# Reading an antibody interface with YoeB, mutation by mutation

The starting design is an antibody Fv modelled against the bacterial endoribonuclease YoeB. All structures and binding outcomes here come from computed predictions of the interface, not from measurement.

Target: MGYKLKFSKYALKDAKRLEECGLDKKAKEILKILKENPYQNPPPYEKLKGNLRGKLSRRINIQHRIIYEVLDEEKIVKIYRMWTHYK

Starting design: VH: QVQLVQSGAEVKKPGSSVKVSCKASGGSFDIYLYSWVRQAPGQGLEWMGGIFPLFGYKNYAQKFQGRVTITADESTSTAYMELSSLRSEDTAVYYCARLNNVGDDFTMDVWGKGTTVTVSS VL: QSVLTQPPSVSAAPGQKVTISCSGSSSNDDGDDVSWYQQLPGTAPKLLIYDDSTRASGIPDRFSGSKSGTSATLGITGLQTGDEADYYCGTLDLDEATDFVFGGGTKLTVL

Computed backbone of the complex, before any changes:
Amino acid sequence: MGYKLKFSKYALKDAKRLEECGLDKKAKEILKILKENPYQNPPPYEKLKGNLRGKLSRRINIQHRIIYEVLDEEKIVKIYRMWTHYK
Amino acid sequence: QVQLVQSGAEVKKPGSSVKVSCKASGGSFDIYLYSWVRQAPGQGLEWMGGIFPLFGYKNYAQKFQGRVTITADESTSTAYMELSSLRSEDTAVYYCARLNNVGDDFTMDVWGKGTTVTVSS
Amino acid sequence: QSVLTQPPSVSAAPGQKVTISCSGSSSNDDGDDVSWYQQLPGTAPKLLIYDDSTRASGIPDRFSGSKSGTSATLGITGLQTGDEADYYCGTLDLDEATDFVFGGGTKLTVL
């Protein structure tokens, strides 16, 4: 059994932008991976640092990323953003 | 301009299921959230669950977990709510609502007219 | 998890003003903007106010919204008998983006 996705409101706004620029299908592919195994490698993911410590990142394309956090005990993946690379 | 058209009233027996539809017309479907909200006679609004059709994401209020199923069909721009194991306490008006991110937050900017579900023996 | 608390009822005479409170907002919450909904008897709710204070299209300016500290307020001036309705505050949960929270509702009576 996989993980349940939870979206922040900012990620939902990002989803609209992704659909408008035709990246929604690529984002769906990544989200499917996160539902099954948020630690799957390949494709690679990055552990973020600083004020994003505890969050992970996967590329949608050269510009945009999905930023997420895994709550392993609850089997929840929280999607924080799906737009533009963040520090 | 955007309308949410809900299926008609239903009379159901205890123990059965009901499936209510909510068709969005006049705009995009996938990029909005859709929620189901019920209102028992004389009571307030009660959120049941919602769906984000673009990514197939859904969530349910804890009270309804295990009895409610929310789905969406992108090809017909229609959201569905199915409530199983009906009891007389499930007698209510069931609304669908679209959540839009026009400002800084999502609000229920478009509501269906409601579907009355009556559960009686 | 959020709880929005509203008074169960308010009343005033035609031409007067009322305010309806909605407690449960926090000044520290980035995304807890409040929306307000009017439900006339026998009808579906409709959006009045979003983003704390912005009126929805077609809503007259005698309806206003504000937020101060931990609570949001709906104000109605120049009360009319047609304003008799139930009023709900609501917000989208920041941590559970599909989880919408309503207040318990306030019945406005215009005497």

Numbering runs sequentially along each chain, without an antibody numbering scheme. Residues marked heavy or light belong to the binder.

The Fv sits across a target helix and the neighboring strand. Heavy CDR-H2 covers a largely nonpolar patch around target Phe7, Leu12, Ala15 and Leu31, while CDR-H1 lies against Lys16 and Glu19. Heavy CDR-H3 meets target Lys9 and Lys13, and light CDR-L3 runs beside target Lys6 and Phe7. Each variant is built on the current lead, initially this design, and compared with it.

## 1. Heavy Phe106Glu

Heavy Phe106 rests against target Lys9, Leu12 and Lys13. Glutamate here is predicted to impair binding, and the complex cannot be modelled reliably. Although lysines attract acids, their long hydrocarbon stems and Leu12 probably suit a nonpolar ring better.

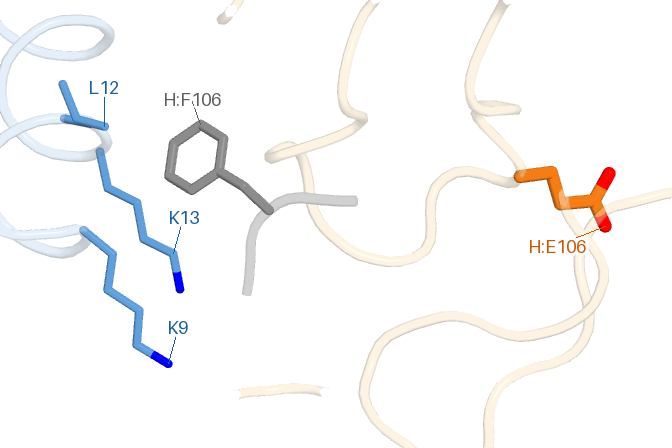
Heavy Phe106Glu by target Lys9, Leu12 and Lys13, with the old side chain gray, the new one orange and target residues blue. Throughout, dashed lines are the polar contacts of just the one model drawn; the text goes by what most predictions agree on, which may be fewer bonds.

## 2. Light Ala97Tyr

Light Ala97 forms a backbone hydrogen bond with target Phe7 and also touches Ser8 and Leu12. The calculation shows no clear preference. Tyrosine gives up those contacts and lies against target Lys6 and Lys78, apparently an even trade, so the lead keeps alanine.

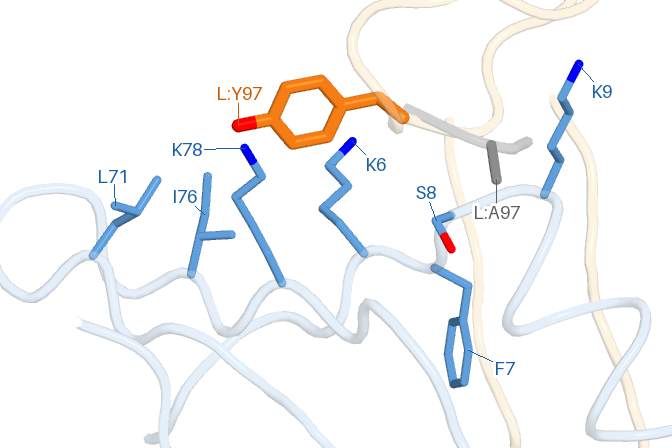
Light Ala97Tyr near target Lys6, Phe7, Ser8 and Lys78.

## 3. Heavy Ile31Thr

Heavy Ile31 leans on target Lys16 and Glu19. The threonine variant is expected to be a weaker binder, and its placement is uncertain. Smaller and more polar, threonine may cover the stems of these charged residues less well.

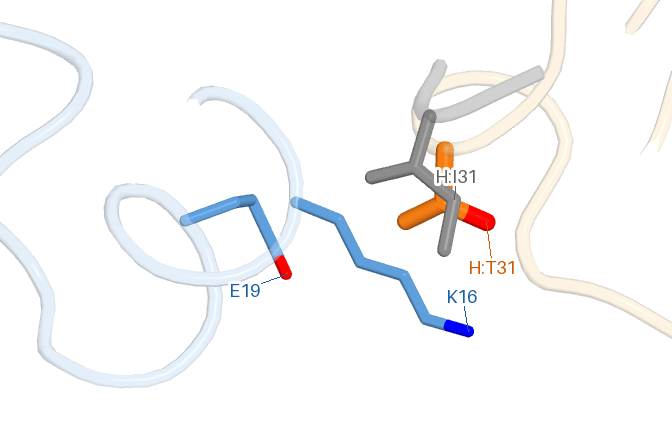
Heavy Ile31Thr beside target Lys16 and Glu19.

## 4. Heavy Asn101Leu

Heavy Asn101 touches target Lys13. Predicted binding is about the same with leucine, and the lead stands. Leucine also reaches target Lys16, but heavy Ile31 loses that residue and heavy Leu54 loses target Ala15 and Lys28, which may cancel the gain.

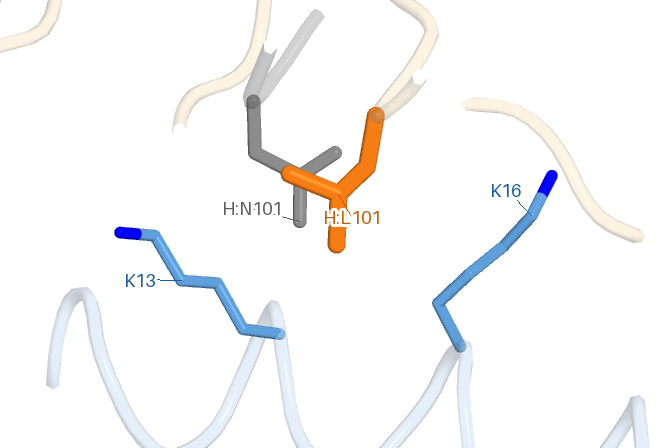
Heavy Asn101Leu with target Lys13 and Lys16.

## 5. Light Asp30Arg

Light Asp30 only grazes target Lys9 and Tyr10. Reversing its charge leaves predicted binding essentially unchanged, so aspartate stays. Arginine just brushes Tyr10, and heavy Phe106 loses contact with Lys9. The position seems too peripheral for charge to matter much.

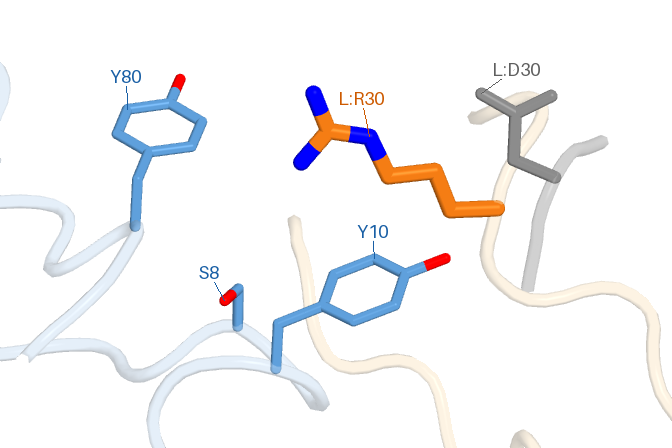
Light Asp30Arg near target Ser8, Tyr10 and Tyr80.

## 6. Heavy Ile31Thr/Leu33Met

Heavy Ile31 contacts target Lys16 and Glu19, and heavy Leu33 contacts Leu12. The pair is disfavored by the calculation and yields no dependable model. Since threonine is unfavorable alone, methionine evidently fails to rescue it, but its own effect is unknown.

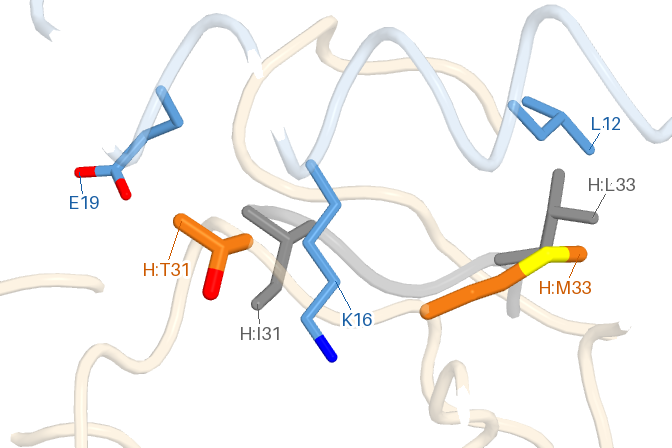
Heavy Ile31Thr/Leu33Met with target Leu12, Lys16 and Glu19.

## 7. Light Leu94Trp

Light Leu94 lies along target Lys9. Tryptophan is expected to bind about equally well and is not kept. It covers target Ser8 as well as Lys9, and light Asp32 gains a salt bridge to Lys9. The contacts do not explain why no benefit follows.

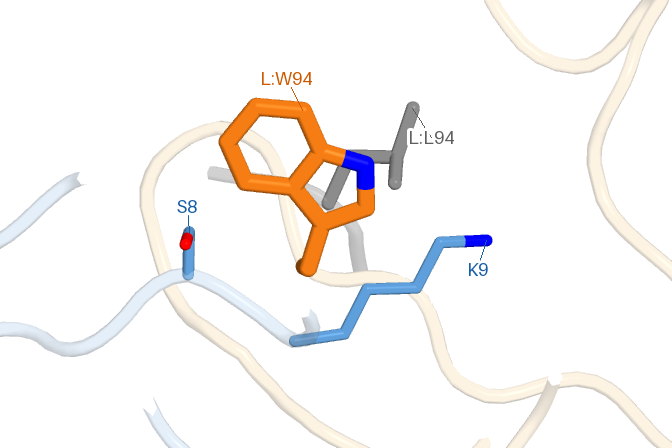
Light Leu94Trp beside target Ser8 and Lys9.

## 8. Heavy Asp105Gln

Heavy Asp105 makes a salt bridge with target Lys9. Removing the charge has little predicted effect, and the lead is retained. Glutamine merely skims target Lys13, while heavy Ile31, Leu54 and Phe106 lose some packing. The bridge may be worth little because water competes for both charges.

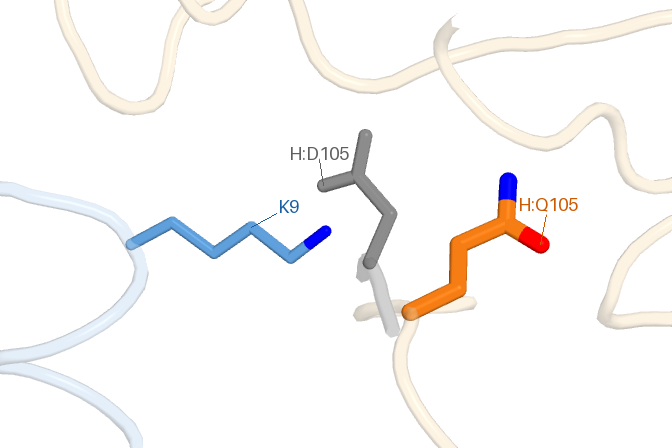
Heavy Asp105Gln with target Lys9.

## 9. Light Asp30Glu

Light Asp30, at the fringe of target Lys9 and Tyr10, is lengthened to glutamate. The calculation is indifferent, leaving aspartate in place. Glutamate finds no lasting partner, and heavy Leu54 loses target Ala15. As with arginine, this side chain appears to contribute little.

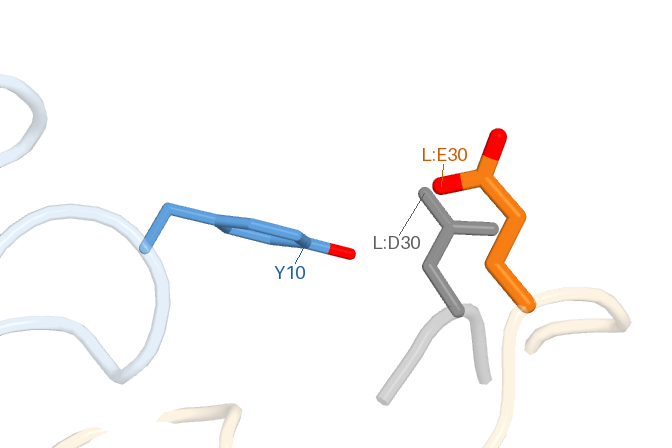
Light Asp30Glu near target Tyr10.

## 10. Light Gly31Tyr

The backbone of light Gly31 hydrogen-bonds to target Lys9. Tyrosine is predicted to be roughly neutral and is not adopted. It makes no persistent target contact, while heavy Leu54 loses target Ala15 and heavy Asn59 its bond to target Lys4. These interactions seem dispensable here.

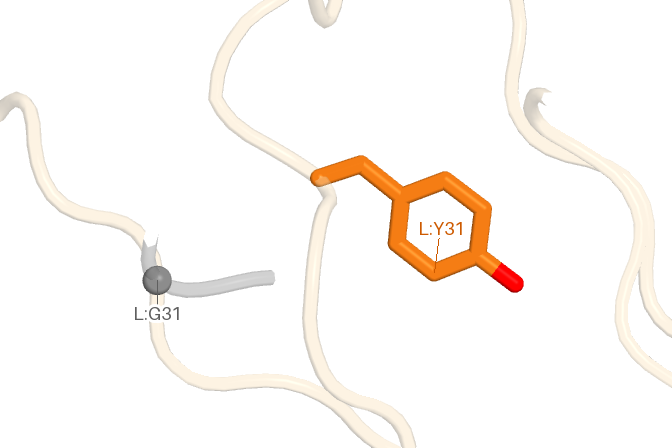
Light Gly31Tyr, with no target residue close enough to be drawn.

## 11. Heavy Phe55Ile

Heavy Phe55 nestles among target Phe7, Ala15, Ala27, Lys28, Leu31 and Met82. Isoleucine is predicted to boost binding, and this variant becomes the current lead. It retains only Phe7 and Ala15, and heavy Leu54 stops packing against target Lys28. Lost contacts cannot explain a gain, but a compact branched side chain may fit this nonpolar patch with less strain.

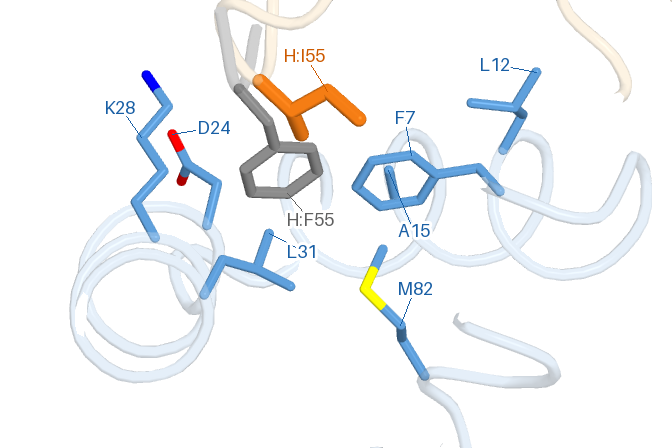
Heavy Phe55Ile among target Phe7, Ala15, Lys28, Leu31 and Met82.

## 12. Heavy Ile31Asn/light Leu94Val

In the current lead, heavy Ile31 touches target Glu19 and light Leu94 touches Lys9. Together these mutations are predicted to diminish binding, and no trustworthy arrangement emerges. Polar asparagine may share threonine's drawback, although the shorter valine could also be responsible.

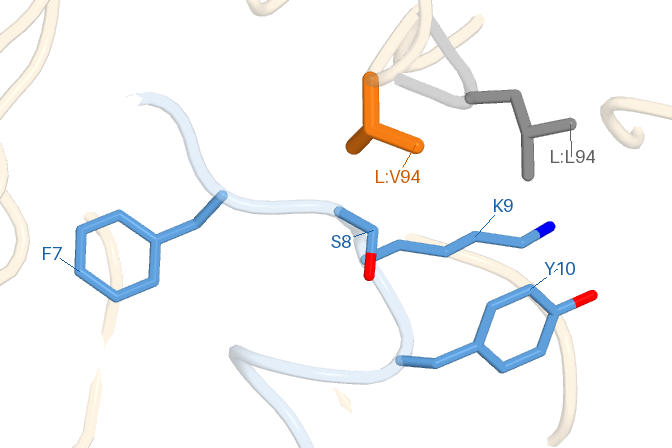
Light Leu94Val near target Phe7, Ser8, Lys9 and Tyr10.

## 13. Light Leu92Lys

Light Leu92 makes only glancing contact with target Lys9. With lysine, the Fv is expected to be a weaker binder, and its position on the target is unresolved. Repulsion from Lys9 is plausible, as is disturbed packing within the antibody.

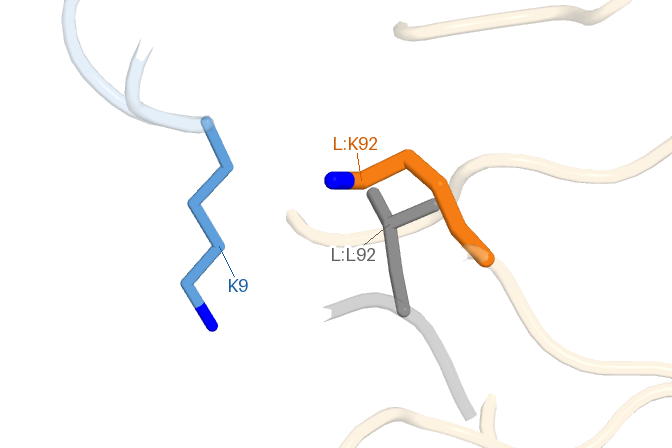
Light Leu92Lys beside target Lys9.

## 14. Heavy Ile31Trp/Phe52Val

Heavy Ile31 meets target Glu19, while heavy Phe52 covers Leu12 and Ala15. This combination is predicted to impair binding and gives no reliable structure. Tryptophan might crowd the helix, or valine might leave a nonpolar gap; the two effects cannot be separated.

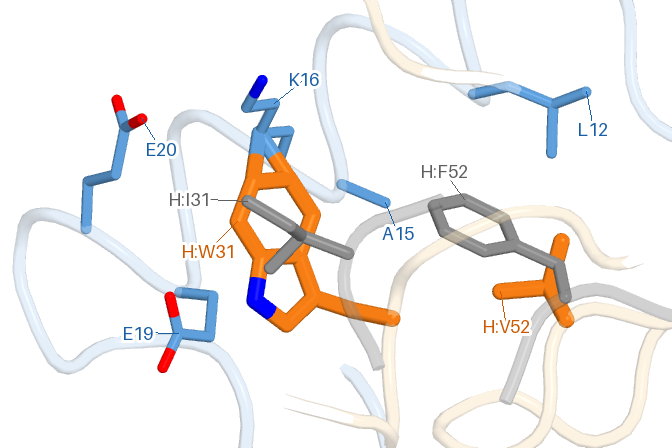
Heavy Ile31Trp/Phe52Val with target Leu12, Ala15, Lys16 and Glu19.

## 15. Heavy Tyr57His

Heavy Tyr57 lies against target Leu5 and Phe7. Histidine is predicted to improve binding greatly and joins Ile55 in the current lead.

The smaller ring keeps only Phe7. Elsewhere, heavy Phe106 reaches target Lys16, light Asp95 forms a salt bridge with target Lys78, and light Glu96 hydrogen-bonds to the Phe7 backbone. Heavy Leu54 loses its backbone bond to target Lys28, and light Leu94 leaves target Lys9. Reduced bulk may let the whole Fv settle into a better position.

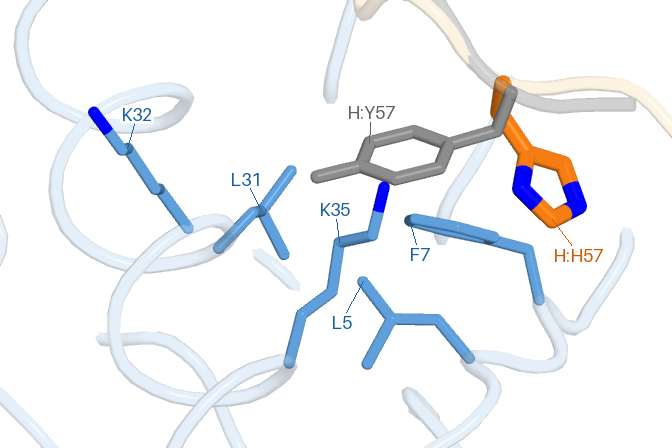
Heavy Tyr57His near target Leu5, Phe7 and Leu31.

## 16. Heavy Ile31Pro/Leu54Phe

Heavy Ile31 contacts target Glu19, and heavy Leu54 contacts Ala15, Glu19 and Asp24. The calculation strongly disfavors this variant.

Proline touches target Lys16 and Glu19, while phenylalanine keeps leucine's partners and adds packing and a backbone bond with Lys28. Heavy Gly103 gains a backbone bond to target Lys13, but heavy Asn101 and Phe106 both lose target Lys16. Either mutation might pull CDR-H3 off that lysine, though the contacts hardly explain so large a drop.

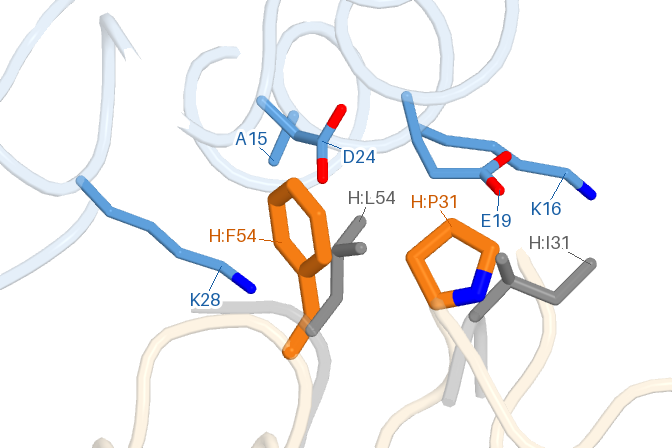
Heavy Ile31Pro/Leu54Phe with target Ala15, Lys16, Glu19, Asp24 and Lys28.

## 17. Heavy Asp30Lys/Gly56Asp

Neither heavy Asp30 nor heavy Gly56 has a consistent target contact. The double mutant is expected to be a stronger binder and becomes the current lead.

Heavy Lys30 lies along target Glu19 and forms a salt bridge with Asp24. Heavy Asp56 sits at the edge of target Lys28 and Lys35, and light Thr98 gains contact with target Leu12. Both new charges complement their surroundings, a likely reason for the gain, but neither is tested alone.

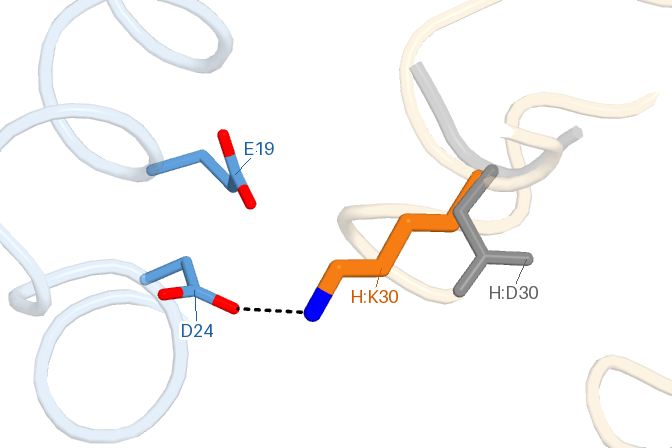
Heavy Asp30Lys beside target Glu19 and Asp24.

## The resulting design

The best design overall carries heavy Asp30Lys/Phe55Ile/Gly56Asp/Tyr57His and the original light chain. It is predicted to bind far better than the starting Fv, with a confidently modelled interface.

Final design: VH: QVQLVQSGAEVKKPGSSVKVSCKASGGSFKIYLYSWVRQAPGQGLEWMGGIFPLIDHKNYAQKFQGRVTITADESTSTAYMELSSLRSEDTAVYYCARLNNVGDDFTMDVWGKGTTVTVSS VL: QSVLTQPPSVSAAPGQKVTISCSGSSSNDDGDDVSWYQQLPGTAPKLLIYDDSTRASGIPDRFSGSKSGTSATLGITGLQTGDEADYYCGTLDLDEATDFVFGGGTKLTVL

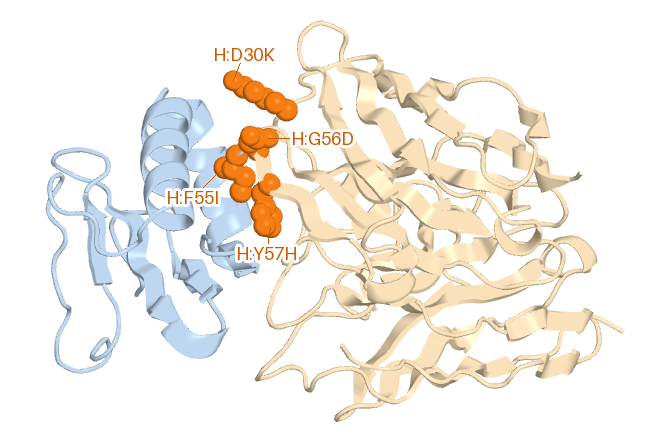
The whole final complex, with the target pale blue, the binder pale orange and side chains that differ from the start as orange spheres.

## What YoeB wants from a binder

The predictions favor nonpolar cover along the target helix: heavy Phe106 over Leu12, Lys13 and Lys16, and heavy Ile31 against Lys16 and Glu19. Every variant replacing either fares worse. Heavy Phe52 and Leu54 complete this surface around target Ala15, although they are changed only alongside Ile31. Near target Phe7, the calculation prefers moderate size, with isoleucine at heavy 55 and histidine at heavy 57 outperforming larger rings.

At the rim, the favored design matches local charge, pairing heavy Lys30 with target Glu19 and Asp24 and placing heavy Asp56 near target Lys28 and Lys35. Light CDR-L3 adds backbone bonding to target Phe7 and a salt bridge to Lys78. Several positions around target Lys9 and Tyr10 tolerate change without predicted gain.

The calculations argue against an acid at heavy 106, a small polar residue at heavy 31 and lysine at light 92. They also caution against equating more contacts with better fit.